# Changes to a minibinder for a bacterial dUTPase

The target is bacterial deoxyuridine 5'-triphosphate nucleotidohydrolase: MLVRYKLLHPAAKAPVYGSAEAAGADLHAIGYHLIKPGNYKLIPTGLAIELAPGTEAQCRPRSGMAAKHGISIVNSPGTIDSDYRGEIKVILINHGSEDFAVNNGDRIAQLVIAPVLRGVFAPVGDEQLSETKRGEGGFGSTGVGHLPASNPFASLAE

The starting binder, 63 residues long: NEIEKAARFLIEQITLYRKALARAAAGGSADDEDAEYPMSLEDMLEMIMNEIDVLIELIRREQ

Folding the sequences together gives this model.
Amino acid sequence: MLVRYKLLHPAAKAPVYGSAEAAGADLHAIGYHLIKPGNYKLIPTGLAIELAPGTEAQCRPRSGMAAKHGISIVNSPGTIDSDYRGEIKVILINHGSEDFAVNNGDRIAQLVIAPVLRGVFAPVGDEQLSETKRGEGGFGSTGVGHLPASNPFASLAE
Amino acid sequence: NEIEKAARFLIEQITLYRKALARAAAGGSADDEDAEYPMSLEDMLEMIMNEIDVLIELIRREQ
Repeated sequence: MLVRYKLLHPAAKAPVYGSAEAAGADLHAIGYHLIKPGNYKLIPTGLAIELAPGTEAQCRPRSGMAAKHGISIVNSPGTIDSDYRGEIKVILINHGSEDFAVNNGDRIAQLVIAPVLRGVFAPVGDEQLSETKRGEGGFGSTGVGHLPASNPFASLAE
Repeated sequence: NEIEKAARFLIEQITLYRKALARAAAGGSADDEDAEYPMSLEDMLEMIMNEIDVLIELIRREQ
């Protein structure tokens, strides 16, 4: 699928797939940033893209940064609508215990292009939703709360 | 060194910002696409301010 892009800053870099089977293309930071533990920062990429109608782009965390440094993206997946032509910015959050430095040109996220369906929402009023075997059962819906007399701190007392 | 790298980048951003201001003063739009890199003046200023903050933090840590 063709995605045209524009570099908005001389330090900006084109998105590139790191391998033939990569699900996302690399996004690169412009400038230098310091993110203290527990904090987040909006990181510019200097990149704007052109998405076809019926598609979106998603900003997702890089697994290496997440595993090694506890870095994620606050609004993951960061959604880019098909009519957005502004700069892609990435909201990095530091869940680690150490300051995290972003250097100019660092790969900070991956960009995934995906199809999107637009729903038409219709209320049912007094009608019932269709029945399924799962029904209203979610999240292990048997309700373990009969006797969850457990104190969440009981393991420290025990 | 990290301070030197961040300082060089900041100088580059100030240079780009001053060029954009000069274009505006000459009767063009500061945001007018100087063709290659059409970042807005507001975004350039935000970058400059961020890089100053980074430099301050890096220098403070060496003391």

Every structure and binding outcome here is computed rather than measured.

## M47L, D53E and V54T

In the binder's second helix, M47 lies against target H9 and I30, V54 covers target Y32 and H33, and D53 has no regular partner. This mutant is predicted to bind better than the start and becomes the current lead. L47 keeps H9, while E53 stays free. T54 preserves valine's packing and adds a hydrogen bond to the Y32 backbone, which may outweigh the hydrogen bonds binder N50 loses.

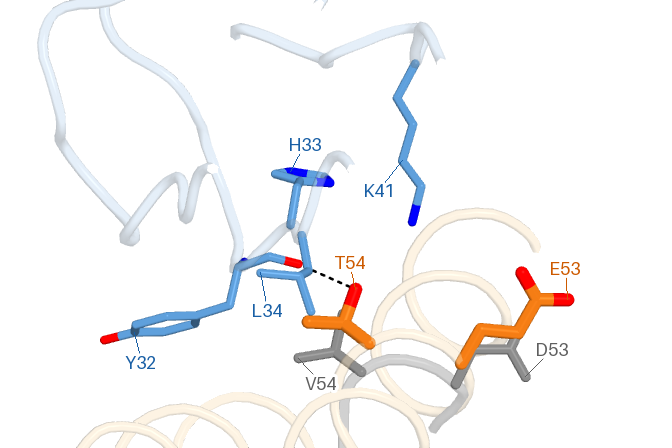
V54T and D53E near target Y32, H33, L34 and K41, with old side chains gray, new ones orange and target residues blue. Dashes in these pictures mark polar contacts in a single prediction; the description keeps to bonds found in a majority of the models.

## K5M, A6I, P38M and E57R

First-helix K5 and A6 touch target Y32, loop residue P38 rests on target K6 and L8, and E57 pairs with target K41. The modelled grip is far weaker. M5 and M38 only graze the target, R57 reaches target L34 but sits beside positive K36, and binder Y37 loses target L8 and H9. A loosened loop and charge repulsion may both contribute.

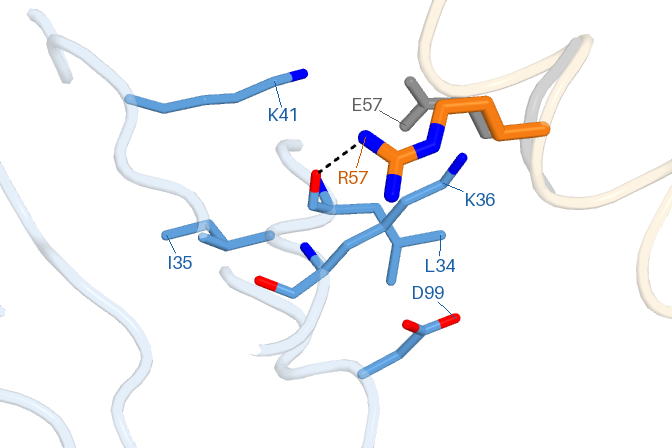
E57R near target L34, K36 and K41.

## A6W, E51H, T54W and L58Y

Binder A6, E51 and T54 surround target Y32, the latter two hydrogen-bonding to its backbone, and L58 touches target L34. These changes strongly disfavor predicted binding, and no reliable pose emerges. So many large rings probably crowd the surface around Y32.

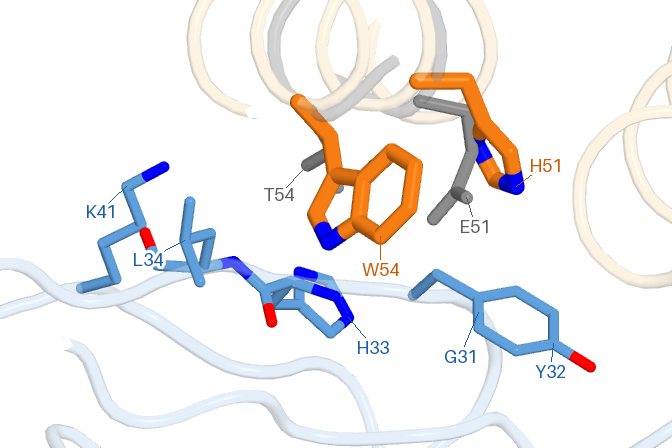
T54W and E51H, overlaid on the earlier pose, near target G31, Y32 and H33.

## E46Q, L47F, E51T and E57T

Along the second helix, E46 grazes target K89, L47 touches target H9, E51 bonds to the target's Y32 backbone, and E57 pairs with target K41. The mutant is expected to bind more weakly than the current lead. The pose shifts, with F47 lying on target I30, G31 and P44. Threonine seems too short to keep the backbone bond at 51, and the K41 salt bridge also goes.

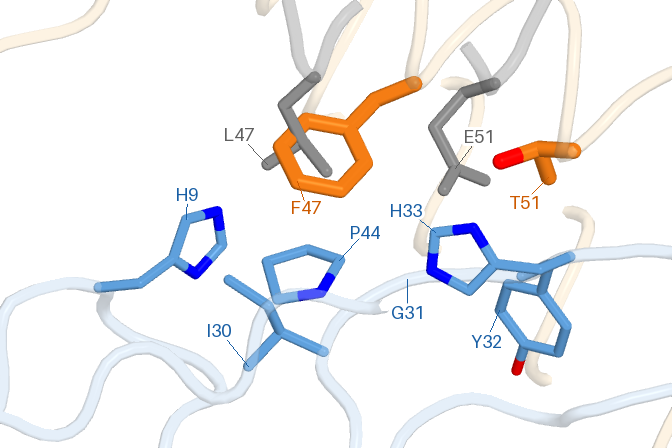
L47F and E51T near target H9, I30, Y32 and P44.

## Y37F, M39Q, L47F and R61K

In the binder's loop, Y37 lies along target L7 through P10, and M39 packs and makes a backbone hydrogen bond at target L8. L47 touches target H9, and R61 pairs with target D99. Computed binding is worse. F37 keeps tyrosine's contacts and F47 spreads further, but Q39 and K61 hardly reach their partners. The lost backbone bond and salt bridge are plausible causes.

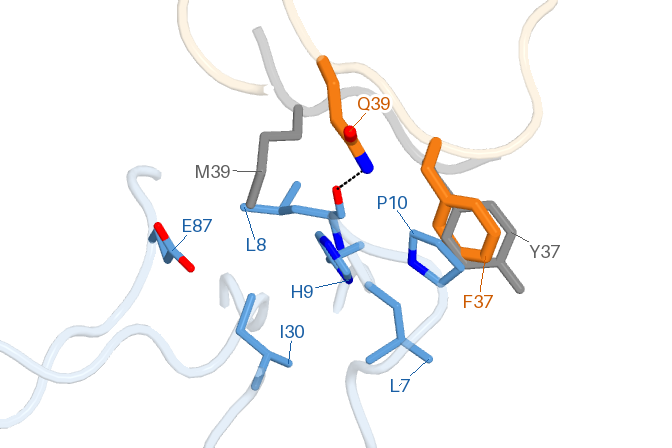
Y37F and M39Q beside target L7, L8, H9 and P10.

## K5N, Q13A, A35I and E51Q

Binder K5 touches target Y32, Q13 hydrogen-bonds to target H9, A35 brushes target K6, and E51 packs against target G31 and Y32. Predicted binding improves, and this mutant becomes the current lead. N5 and Q51 keep the old contacts, including the bond to the Y32 backbone, while A13 and I35 make none that last. The contacts do not explain the gain, though an amide may suit a backbone partner better than a carboxylate does.

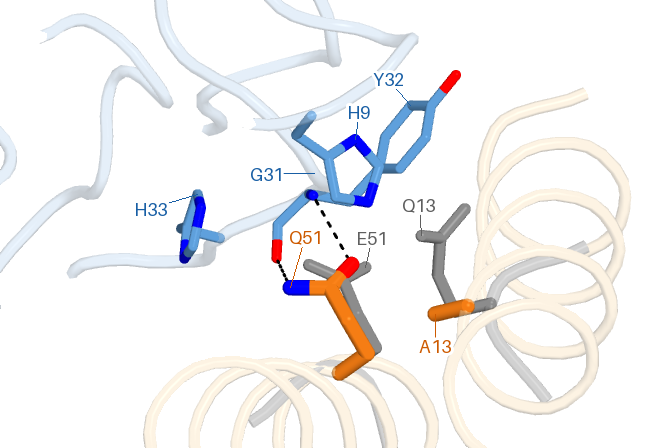
E51Q and Q13A near target H9, G31 and Y32.

## E46D, Q51R, E57K and L58P

Binder E46 and E57 form salt bridges with target K89 and K41, Q51 bonds to the target's Y32 backbone, and L58 grazes target L34. The modelled hold is much weaker, with no dependable placement. Proline probably disrupts the second helix, and K57 would put like charges together.

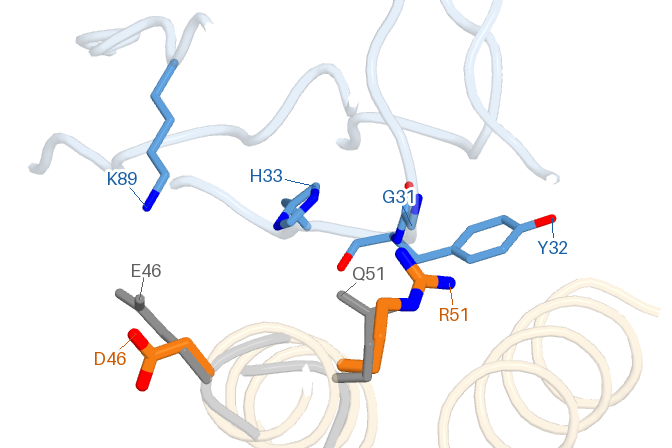
Q51R and E46D, overlaid on the earlier pose, near target Y32 and K89.

## E33P

Binder E33 sits in the loop with no lasting target contact. The change is about neutral for predicted binding and is not kept. P33 is equally uninvolved, and the loop apparently tolerates proline here.

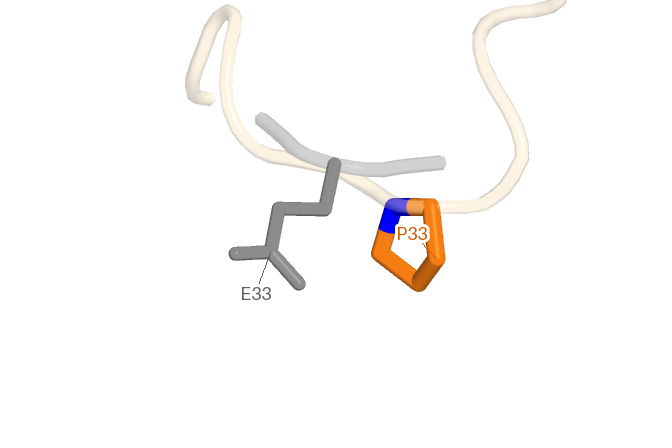
E33P, with no target residue close enough to draw.

## F9Y, L16P and Y37R

Binder F9 nestles among target H9, G31, Y32 and N104, while L16 and Y37 both cover target H9 and P10. The mutant is expected to bind far more weakly, and its position is uncertain. Proline may break the first helix, arginine removes the loop's aromatic ring, and the hydroxyl at 9 may not fit.

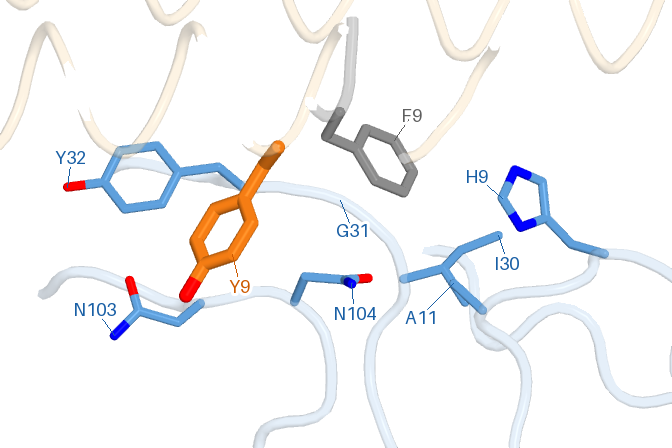
F9Y among target H9, G31, Y32 and N104.

## M44H

Binder M44, in the second helix, makes no regular contact with the target. Computed binding is better, making this the current lead. H44 has no target partner either, but binder F9 now also reaches target A11 and I30. The effect is presumably indirect, perhaps through how the helices sit together.

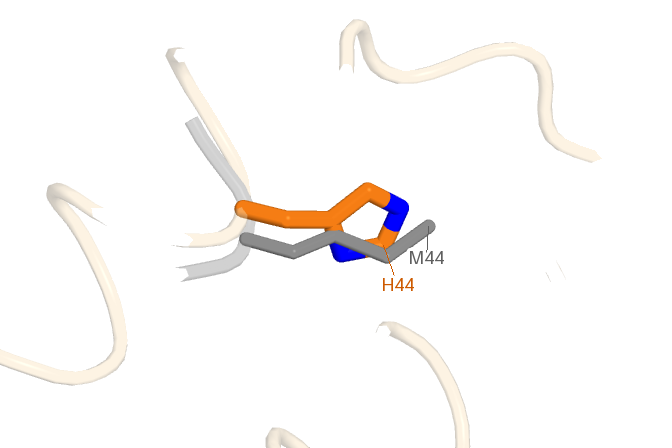
M44H, with no target residue within drawing range.

## E33P alongside H44

Loop residue E33 still has no target partner in the current lead. Predicted binding is again about equal, and the change is left out. P33 adds no contact, suggesting that this position matters little to the interface.

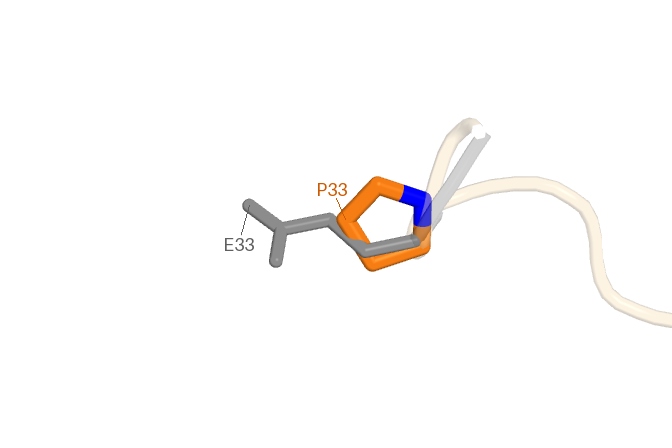
E33P, with no target residue near enough to show.

## N5F, F9P, Q51A and L58I

Binder N5, F9 and Q51 all meet target Y32, with F9 also spanning target H9, A11, I30, G31 and N104. L58 skims target L34. The modelled grip weakens greatly, leaving no trustworthy pose. Proline removes the most widely connected side chain and probably distorts its helix, and alanine cannot make glutamine's hydrogen bond.

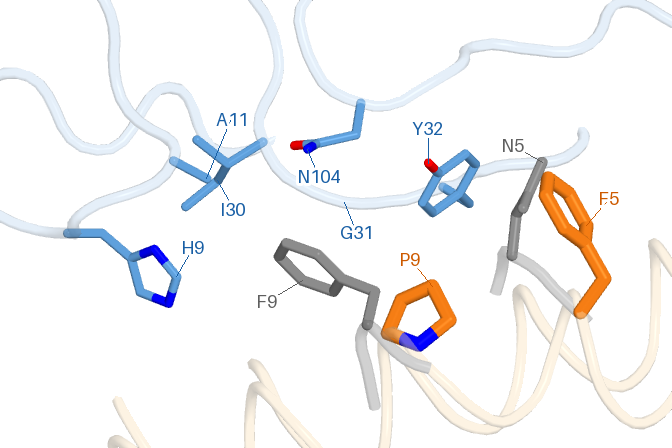
F9P and N5F, overlaid on the earlier pose, near target H9, I30 and Y32.

## I35Y, D43R and Q51H

Binder I35 brushes target K6, D43 pairs with target K89 near E87, and Q51 bonds to the target's Y32 backbone. These changes strongly disfavor predicted binding, and the model cannot place the binder reliably. Arginine would face a positive lysine, and histidine may lack glutamine's reach.

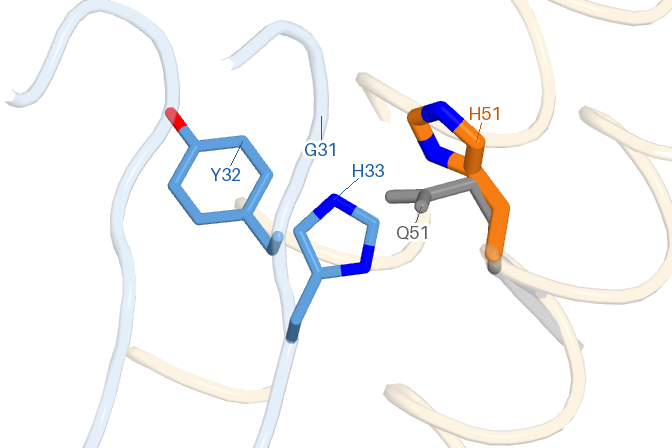
Q51H, overlaid on the earlier pose, near target G31, Y32 and H33.

## D43K, E46I and L47F

Binder D43 and E46 both form salt bridges with target K89, and L47 touches target H9 and I30. The mutant is expected to bind far more weakly. K43 and I46 lose touch with the target, and binder M39 loses its backbone bond. F47 adds target G31 and P44, but extra packing apparently cannot replace the acidic pair.

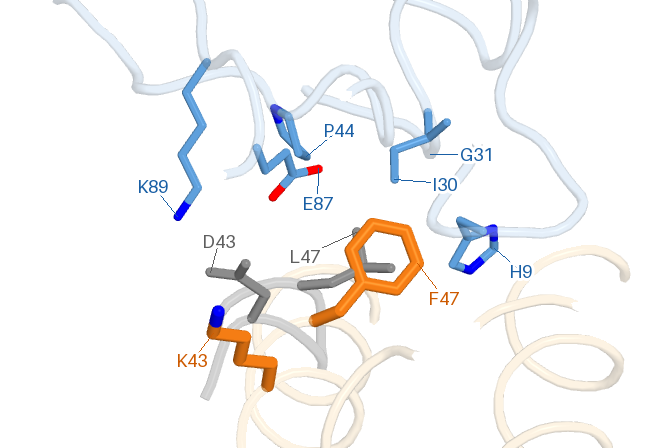
L47F and D43K near target I30, P44, E87 and K89.

## A6Y, F9L, Y37W and E57L

Binder A6 touches target Y32, F9 fills the neighboring site, Y37 follows target L7 through P10, and E57 only skims target L34. Computed binding is much worse, with no convincing pose. Leucine may underfill the F9 site, while the larger rings at 6 and 37 may crowd theirs.

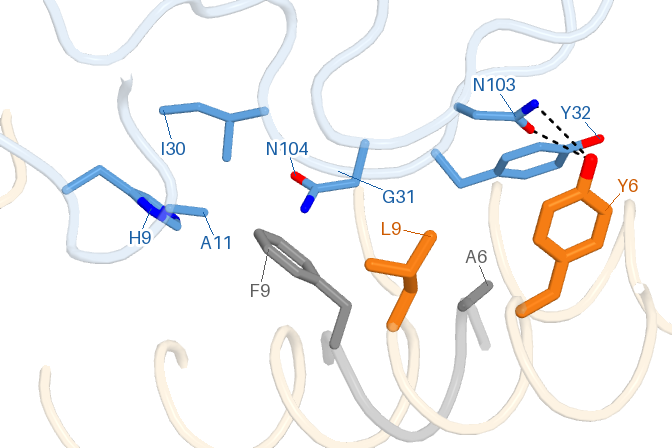
F9L and A6Y near target H9, I30, Y32 and N104.

## R8E, S29P and N50D

Binder R8, in the first helix, and S29, in the loop, have no lasting target contacts, and N50 lightly touches target H33 and L42. Predicted binding is about the same, so the current lead stays. E8 and P29 remain free, and D50 merely adds a brush with target P44. All three seem peripheral.

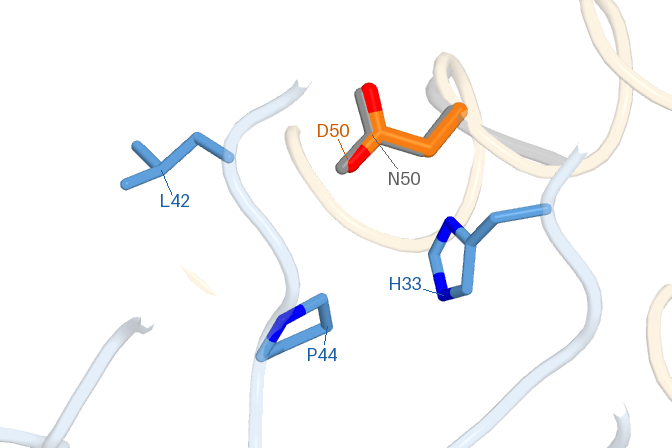
N50D near target H33, L42 and P44.

## L47M, M49K, Q51M and T54V

Binder L47 touches target H9 and I30, M49 has no partner, and Q51 and T54 both hydrogen-bond to the target's Y32 backbone. The modelled grip is far weaker. M47 loses H9, and M51 and V54 still touch Y32 but cannot bond to it. Binder N50 regains its hydrogen bonds, apparently too little compensation, particularly as the M39 backbone bond and E46 salt bridge also disappear.

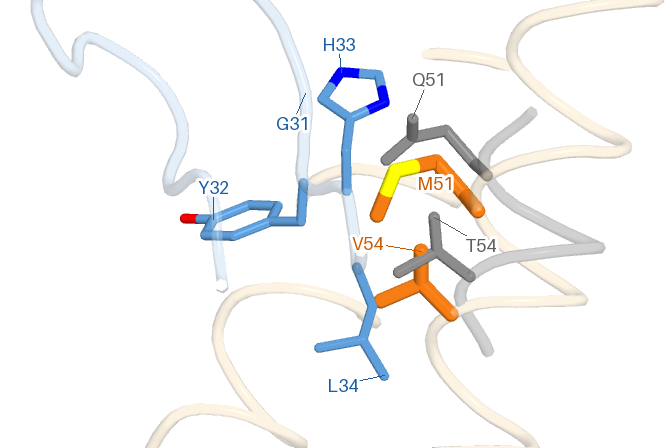
T54V and Q51M near target G31, Y32 and H33.

## What the predictions favor

The best design carries K5N, Q13A, A35I, M44H, M47L, E51Q, D53E and V54T. It is predicted to bind far better than the start, with a confidently modelled interface.

Its sequence: NEIENAARFLIEAITLYRKALARAAAGGSADDEDIEYPMSLEDHLELIMNQIETLIELIRREQ

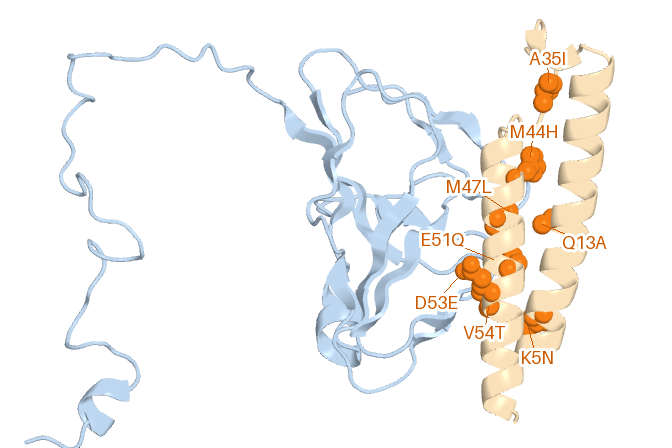
The final complex, with the target pale blue, the binder pale orange and changed side chains as orange spheres.

Only M44H improves the prediction as a lone change, so most preferences are inferred from combinations. Around target Y32, the predictions favor phenylalanine at binder position 9, a small residue at 6, and polar side chains that bond to the target backbone, Q51 and T54. Along target L7 through P10, they favor hydrophobic cover from binder L16, Y37, P38, M39 and L47, with M39 also pairing backbone to backbone. Target K89 appears to want acids at binder 43 and 46, and target D99 an arginine at 61.

The predictions argue against proline within the helices, added bulk around target Y32, positive charges facing the target's lysines, and giving up hydrogen bonds or salt bridges for broader packing: F47 touches more of the target than leucine, yet every mutant carrying it is predicted to bind worse.